Interviewer: The target is ribosome-binding factor A from Mycoplasmatota: MNKIQLQKKEKELMLNLSRIINDQVYKLKDTLVTVRDLRLSPSLDQAIVYVTFLDHENVNLEKLNSVKGFLKTELSQILPWRKIPNLIFKIDEVAKSAERIDRILDEIKKAE

The starting nanobody, numbered sequentially along its chain, is: QVQLQESGGGLVQAGGSLRLSCTASGRTSSIKVMGWFRQAPGKDREFVAAILWSSGSTDNAGSVKGRFTISRDNAKNTVYLQMNSLKPEDTAVYYCAAQPGLVIGMEELYDYWGQGTQVTVSS

Predicted structure:
């Protein structure tokens, strides 16, 4: 699969996965979720989904991981792909580190 | 159906402040998230900020973090975007948007959109 075709599939998967999470993952009903990036293996075996949560990130990450089989099944009903990848949810640590640094700088400024 | 009406746009000098408002009307009971997007000339529309209606929890794009604050008035079905320390690169049409879901950064997931209000930051 060439690079352009892979990137198109990553965007398609990201959009459809986000819609299913919005519509059908009731365990997350009281938190904001940001899907930051998705990396799809060219073989379609795995997709790593990078997310951030406003709060309670470990609990909410476990909620997503607990339903990844359901998410794969729902994706199989809407994507015309030869196979649907296994989903691996990870916290986007780059975005998280940048936010933490900004908070620390803001707290230092307030203390001055 | 949900109708969104923005107000508060205008011309402001760099370093200045502006507050945008967005009032929702119609069948608003299904809305869980309201937010703001913006589109500069010749660029794609980008996420600015969102607020969870039930708790008031918020999230902002990195480019505006610390300068922009989203807030709400539940009694008026209104969200606000307070924009401080404005820069020329903040010049854009600002759109209010609303959705029944919780995934906030993708414009494709927002079902309802306002008409947009122009913000122009001079200098």
């Amino acid at each position: 699969m060439n690079k352009i075709q892979l990137q198109k599939k990553e965007k398609e998967l990201m959009l459809n996965l986000s819609r299913i999470i919005n519509d059908q993952v009731y365990k997350l009903k009281d938190t904001l979720v940001t899907v930051r990036d998705l990396r799809l293996s060219p073989s379609l075996d795995q997709a790593i989904v990078y997310v951030t949560f406003l709060d309670h990130e470990n609990v909410n990450l476990e909620k997503l991981n607990s339903v990844k089989g359901f998410l794969k099944t729902e994706l199989s009903q809407i994507l015309p792909w030869r196979k649907i990848p296994n989903l691996i949810f990870k916290i986007d640590e780059v975005a998280k580190s940048a936010e933490r640094i900004d908070r620390i700088l803001d707290e230092i400024k307030k203390a001055e | 159906q949900v109708q969104l009406q923005e107000s508060g746009g205008g011309l402001v000098q760099a370093g200045g402040s502006l507050r945008l408002s967005c009032t929702a009307s119609g069948r608003t009971s299904s809305i869980k998230v309201m937010g703001w997007f913006r589109q500069a000339p010749g660029k794609d529309r980008e996420f600015v900020a969102a607020i969870l209606w039930s708790s008031g929890s918020t999230d902002n794009a990195g480019s505006v973090k610390g300068r922009f604050t989203i807030s709400r008035d539940n009694a008026k079905n209104t969200v606000y975007l307070q924009m401080n320390s404005l820069k020329p690169e903040d010049t854009a049409v600002y759109y209010c948007a609303a959705q029944p879901g919780l995934v906030i950064g993708m414009e494709e997931l927002y079902d309802y959109w306002g008409q947009g209000t122009q913000v122009t930051v001079s200098s």

Designer: All structures and binding outcomes here are computed, not measured.

Interviewer: What does the first swap, G101R, do?

Designer: Predicted affinity falls sharply. Gly101, in the binder's CDR3 loop, only grazes target Asn22, and arginine leaves no reliable pose. The loop may need glycine's small size or flexibility.

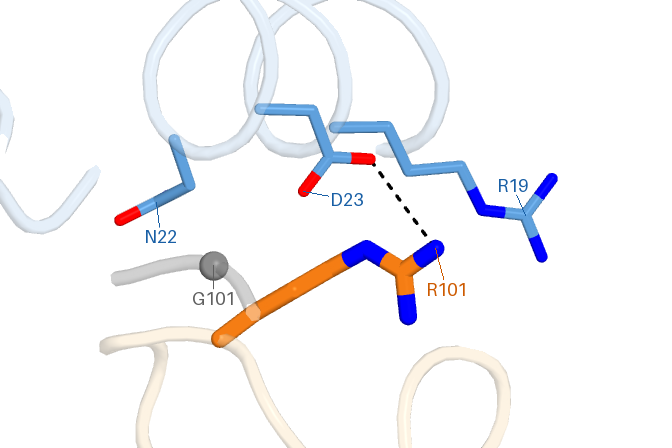
G101R near target Arg19, Asn22 and Asp23, with old side chains gray, new ones orange and target residues blue. Throughout, dashed lines are the polar contacts of just the one model drawn; the text goes by what most predictions agree on, which may be fewer bonds.

Interviewer: And S54R/M106L?

Designer: The pair underperforms in silico, with an uncertain pose. Ser54 in CDR2 had no steady contact, while Met106 in CDR3 lay against the target's helical Met14 and Leu15. Either swap could be responsible.

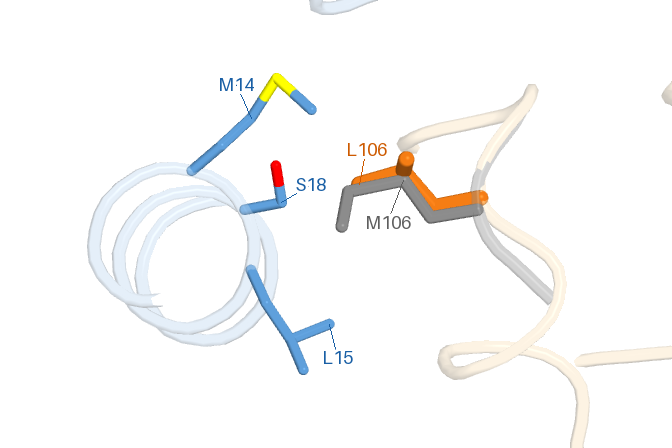
M106L beside target Met14, Leu15 and Ser18.

Interviewer: What about I104W?

Designer: Predicted affinity falls steeply, and the pose becomes unreliable. Ile104 in CDR3 rests on target Leu32 and hydrogen-bonds, backbone to backbone, with target Val33. Tryptophan's shape may disturb that pairing.

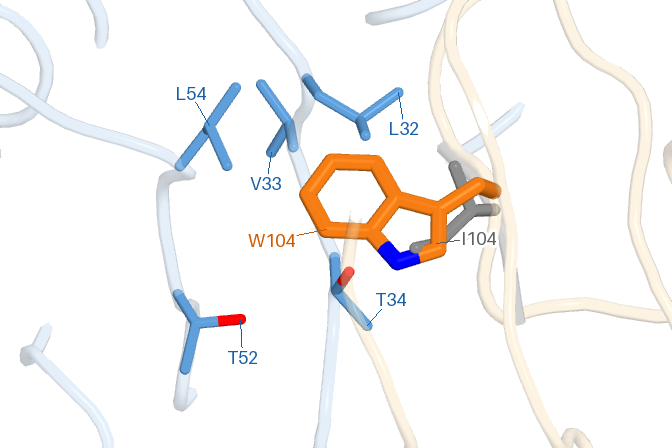
I104W with target Leu32, Val33, Thr34, Thr52 and Leu54.

Interviewer: How does G101L fare?

Designer: It underperforms badly in silico. Glycine's light touch on target Asn22 gives way to an unresolved pose, so arginine's charge was probably not the whole problem.

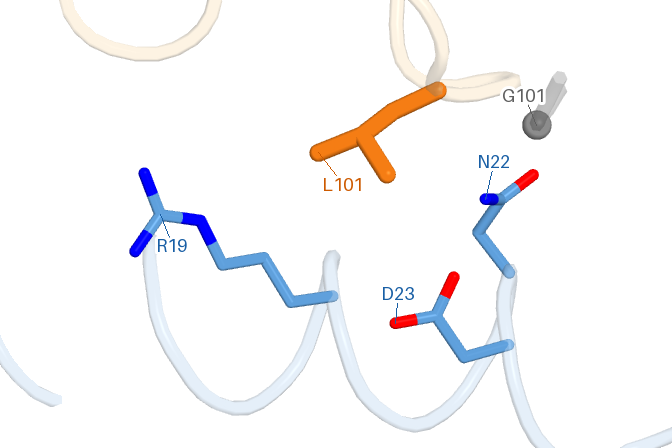
G101L near target Arg19, Asn22 and Asp23.

Interviewer: And G101L/M106R?

Designer: Predicted affinity again falls far, without a dependable pose. Arginine brings charge to the greasy patch at target Met14 and Leu15, but G101L alone was already damaging, so arginine's effect is unclear.

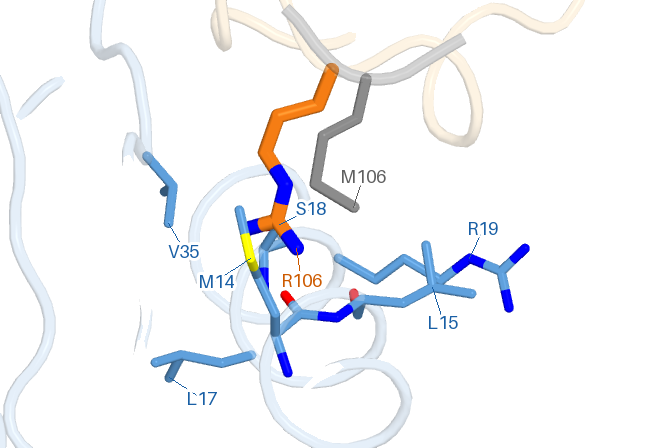
M106R, overlaid on the earlier pose, with target Met14, Leu15, Leu17, Ser18, Arg19 and Val35.

Interviewer: What happens with S57Y in CDR2?

Designer: Predicted affinity falls. Serine just brushes target Leu32 and Leu54. Tyrosine offers more surface but yields no trustworthy pose, and the contacts don't explain why.

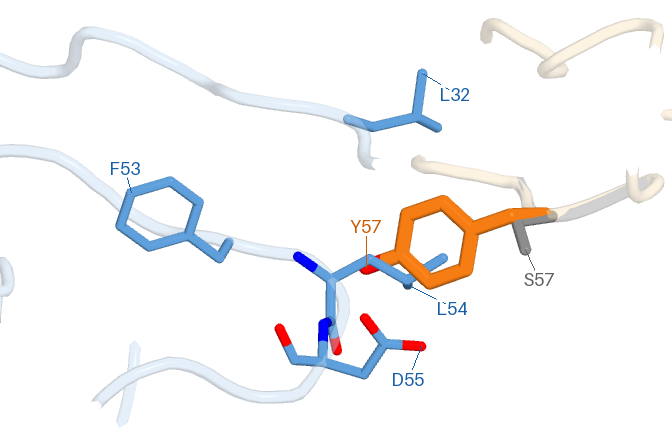
S57Y, overlaid on the earlier pose, with target Leu32, Phe53, Leu54 and Asp55.

Interviewer: What about L52F/Q99V?

Designer: It underperforms by a wide margin in silico, its placement uncertain. Leu52 in CDR2 leaned on target Asp30 and Leu32, and Gln99 in CDR3 hydrogen-bonded to target Asn22. Valine's side chain cannot make that bond, though phenylalanine could also contribute.

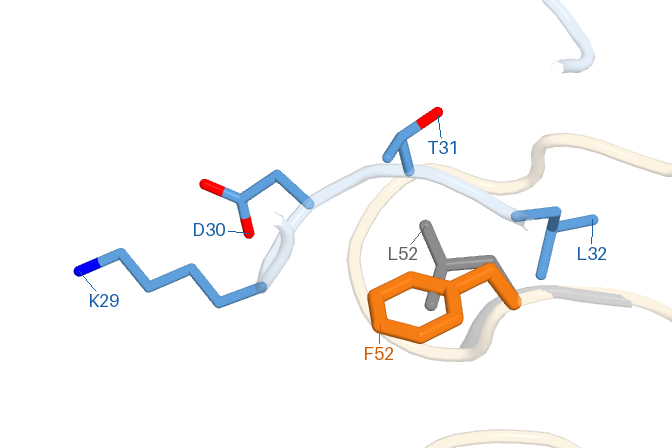
L52F, overlaid on the earlier pose, with target Lys29, Asp30, Thr31 and Leu32.

Interviewer: And L52I alone?

Designer: Predicted affinity falls, and no firm pose emerges. Isoleucine matches leucine's size but branches nearer the backbone, suggesting that shape matters against target Asp30 and Leu32.

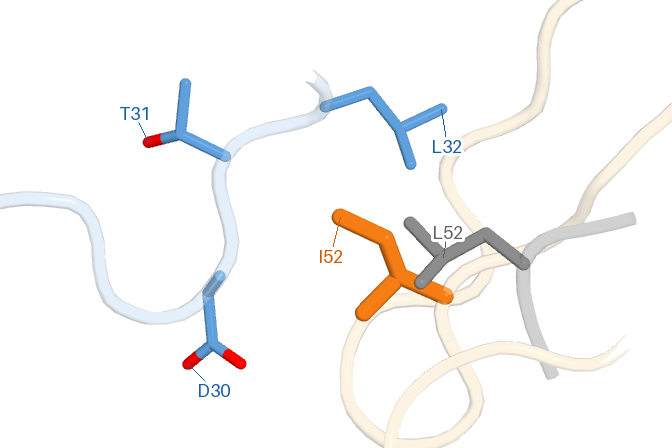
L52I beside target Asp30, Thr31 and Leu32.

Interviewer: What does G101A/L102S do?

Designer: Predicted affinity falls heavily, with no settled pose. Leu102 touched target Lys29, and its backbone bonded to target Asn22 and Val33. Serine gives up hydrophobic surface while alanine replaces the sensitive glycine, and their effects can't be separated.

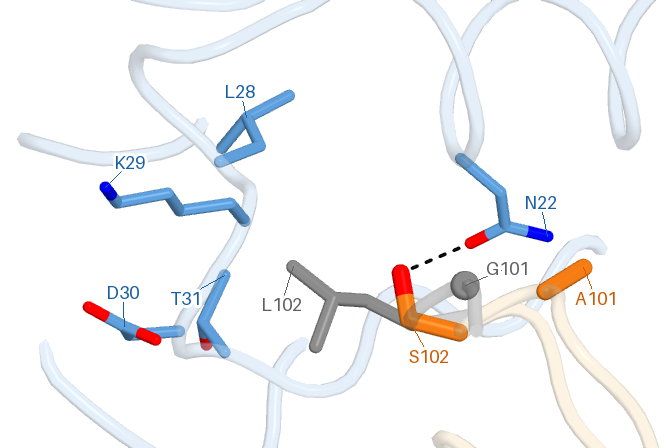
G101A/L102S with target Asn22, Leu28, Lys29, Asp30 and Thr31.

Interviewer: How about I104L?

Designer: It underperforms in silico, and its pose is doubtful. Isoleucine's branching favors an extended backbone, which may support the pairing with target Val33 better than leucine or tryptophan does.

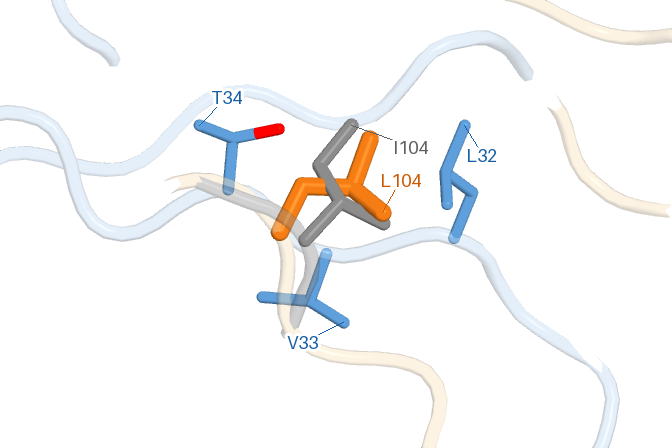
I104L beside target Leu32, Val33 and Thr34.

Interviewer: And G105Q?

Designer: Predicted affinity rises. Gly105 in CDR3 had no lasting contact, whereas glutamine lies along the target strand at Thr34 and Val35 and hydrogen-bonds to Val35's backbone, plausibly extending the loop's grip. Binder Val103 also gains contact with target Val33, and binder Ser54 bonds to target Asp30. This becomes the working design.

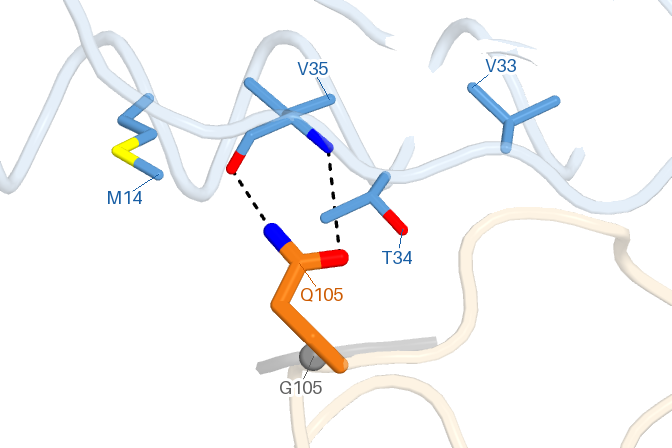
G105Q with target Met14, Val33, Thr34 and Val35.

Interviewer: What does M106F/E107A do on that background?

Designer: It strongly outperforms the working design in silico. Met106 was by now touching only target Leu15, while phenylalanine covers Met14, Leu15 and Ser18. Position 107 has no steady contact before or after. Binder Lys32 in CDR1 gains a salt bridge to target Asp30 and, like Leu102, meets target Val25, while Ser54 loses its bond. The ring's broad hydrophobic face may help, but this step can't divide the credit. Both swaps join the working design.

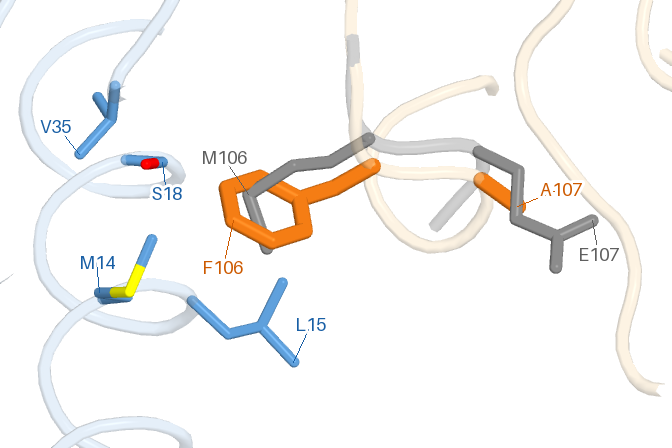
M106F/E107A with target Met14, Leu15, Ser18 and Val35.

Interviewer: And G101N?

Designer: Predicted affinity falls sharply. Glycine skimmed target Asn22 and Val25, and asparagine leaves the pose unresolved. Charged, greasy and polar replacements now all point to a need for glycine itself.

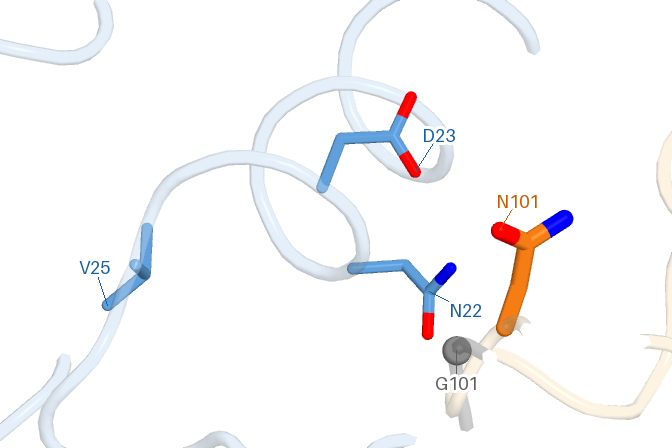
G101N near target Asn22, Asp23 and Val25.

Interviewer: What about V103L/Q105G?

Designer: The pair greatly underperforms in silico, with no credible pose. Val103 nestled among target Ser18, Ile21, Asn22 and Val33, its backbone bonded to Asn22. Leucine may crowd that space, while glycine removes the side chain that reached target Thr34 and Val35. Either could matter.

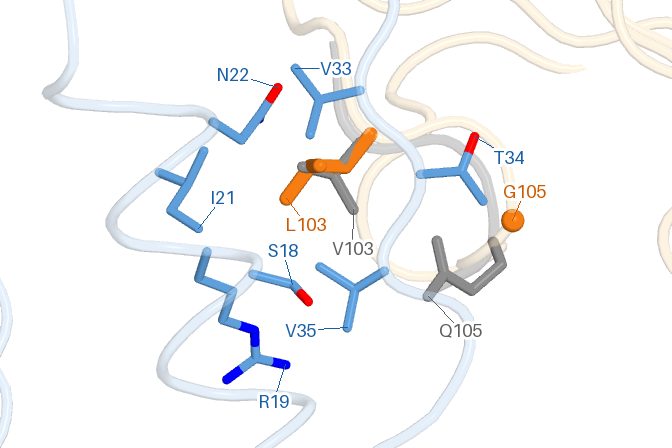
V103L/Q105G with target Ser18, Arg19, Ile21, Asn22, Val33, Thr34 and Val35.

Interviewer: How does I104L fare in the current working design?

Designer: Predicted affinity falls, this time steeply, and the pose is again uncertain. Isoleucine's fit against target Leu32 and its backbone pairing with Val33 apparently still matter.

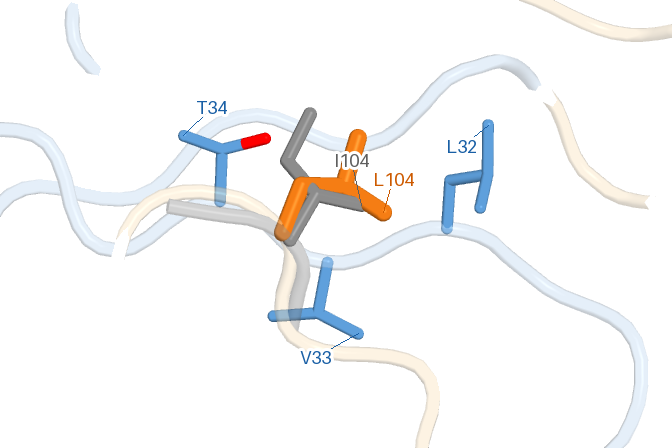
I104L with target Leu32, Val33 and Thr34.

Interviewer: And F106T?

Designer: It underperforms severely in silico. The smaller, more polar threonine loses target Met14 and only grazes Leu15 and Ser18. Binder Leu109 gains target Asn22, but the Lys32 salt bridge and the contacts with target Val25 disappear. With Ala107 unchanged, this suggests the ring helps seat the wider interface.

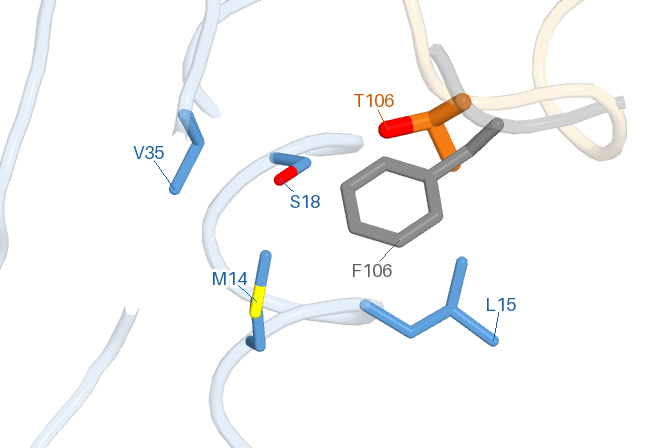
F106T beside target Met14, Leu15, Ser18 and Val35.

Interviewer: What happens with T58W/V103W?

Designer: Predicted affinity falls far, and the binder has no convincing placement. Thr58 in CDR2 only brushed target Leu32 and Leu54, whereas Val103 sat snugly between helix and strand. Crowding there is plausible, but neither swap is isolated.

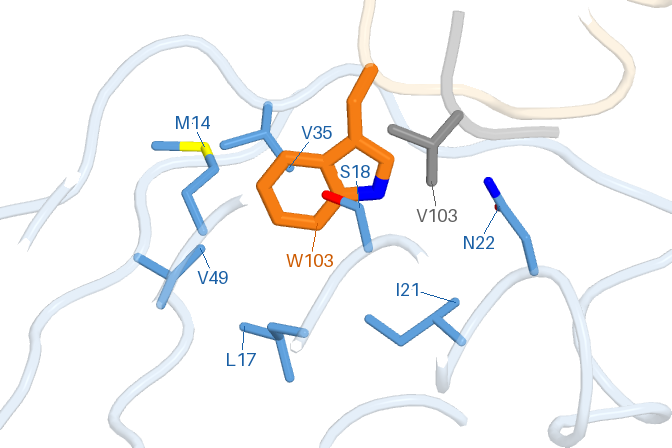
V103W with target Met14, Leu17, Ser18, Ile21, Asn22, Val35 and Val49.

Interviewer: And K32V/D59L?

Designer: It underperforms markedly in silico. Valine loses lysine's salt bridge to target Asp30 and its contact with Val25, which binder Leu102 also loses. In CDR2, Asp59 skimmed target Leu32 and Thr34, and leucine skims only Leu32. The lost charge pair is a likely cause, though D59L may contribute.

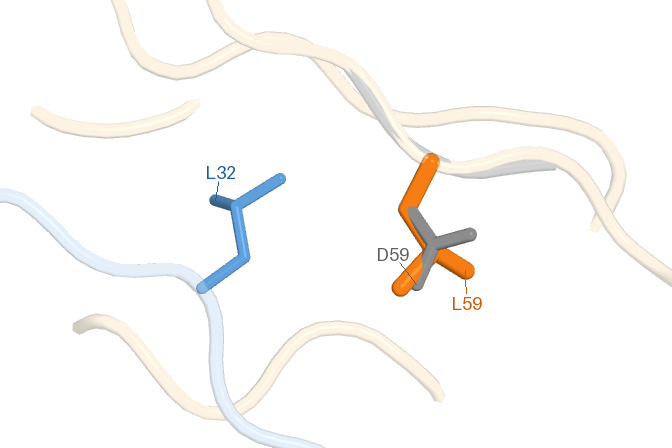
D59L near target Leu32, with the old binder overlaid on the new pose.

Interviewer: Which design is best overall?

Designer: The one carrying G105Q/M106F/E107A, which far outperforms the start in silico and has a confidently predicted interface: QVQLQESGGGLVQAGGSLRLSCTASGRTSSIKVMGWFRQAPGKDREFVAAILWSSGSTDNAGSVKGRFTISRDNAKNTVYLQMNSLKPEDTAVYYCAAQPGLVIQFAELYDYWGQGTQVTVSS

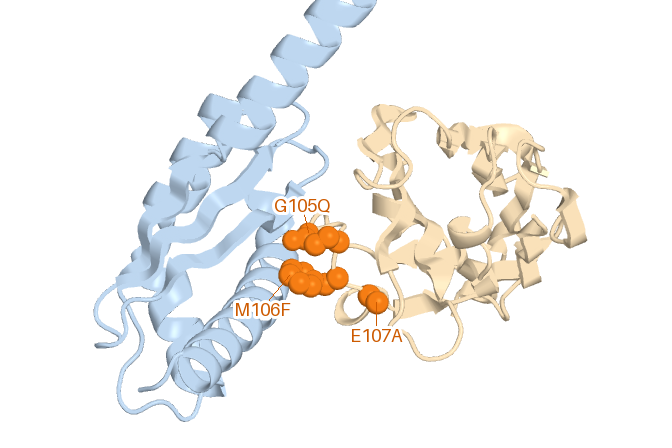
The final complex, with the target pale blue, the binder pale orange and side chains that differ from the start as orange spheres.

Interviewer: What does this target want from a binder?

Designer: The predictions favor a CDR3 that runs along the target strand at Val33 to Val35 while covering the neighboring helix. The backbones of binder Leu102 and Ile104 pair with target Val33, and binder Gln99, Leu102 and Val103 hydrogen-bond to target Asn22. Position 101 favors glycine, 104 isoleucine, and 103 probably a compact hydrophobe. At 105, glutamine suits the strand, reaching Val35's backbone.

At 106, a broad hydrophobic ring suits target Met14, Leu15 and Ser18, with binder Glu108 and Leu109 adding contact along that helix. At the target's loop, the predictions favor binder Leu52 against Leu32 and probably a positive charge at binder position 32, facing Asp30.

They disfavor replacing Gly101, reshaping Leu52 or Ile104, putting tyrosine at 57 and placing a small polar residue at 106. Extra bulk at 103 also looks risky, though it appears only alongside other swaps.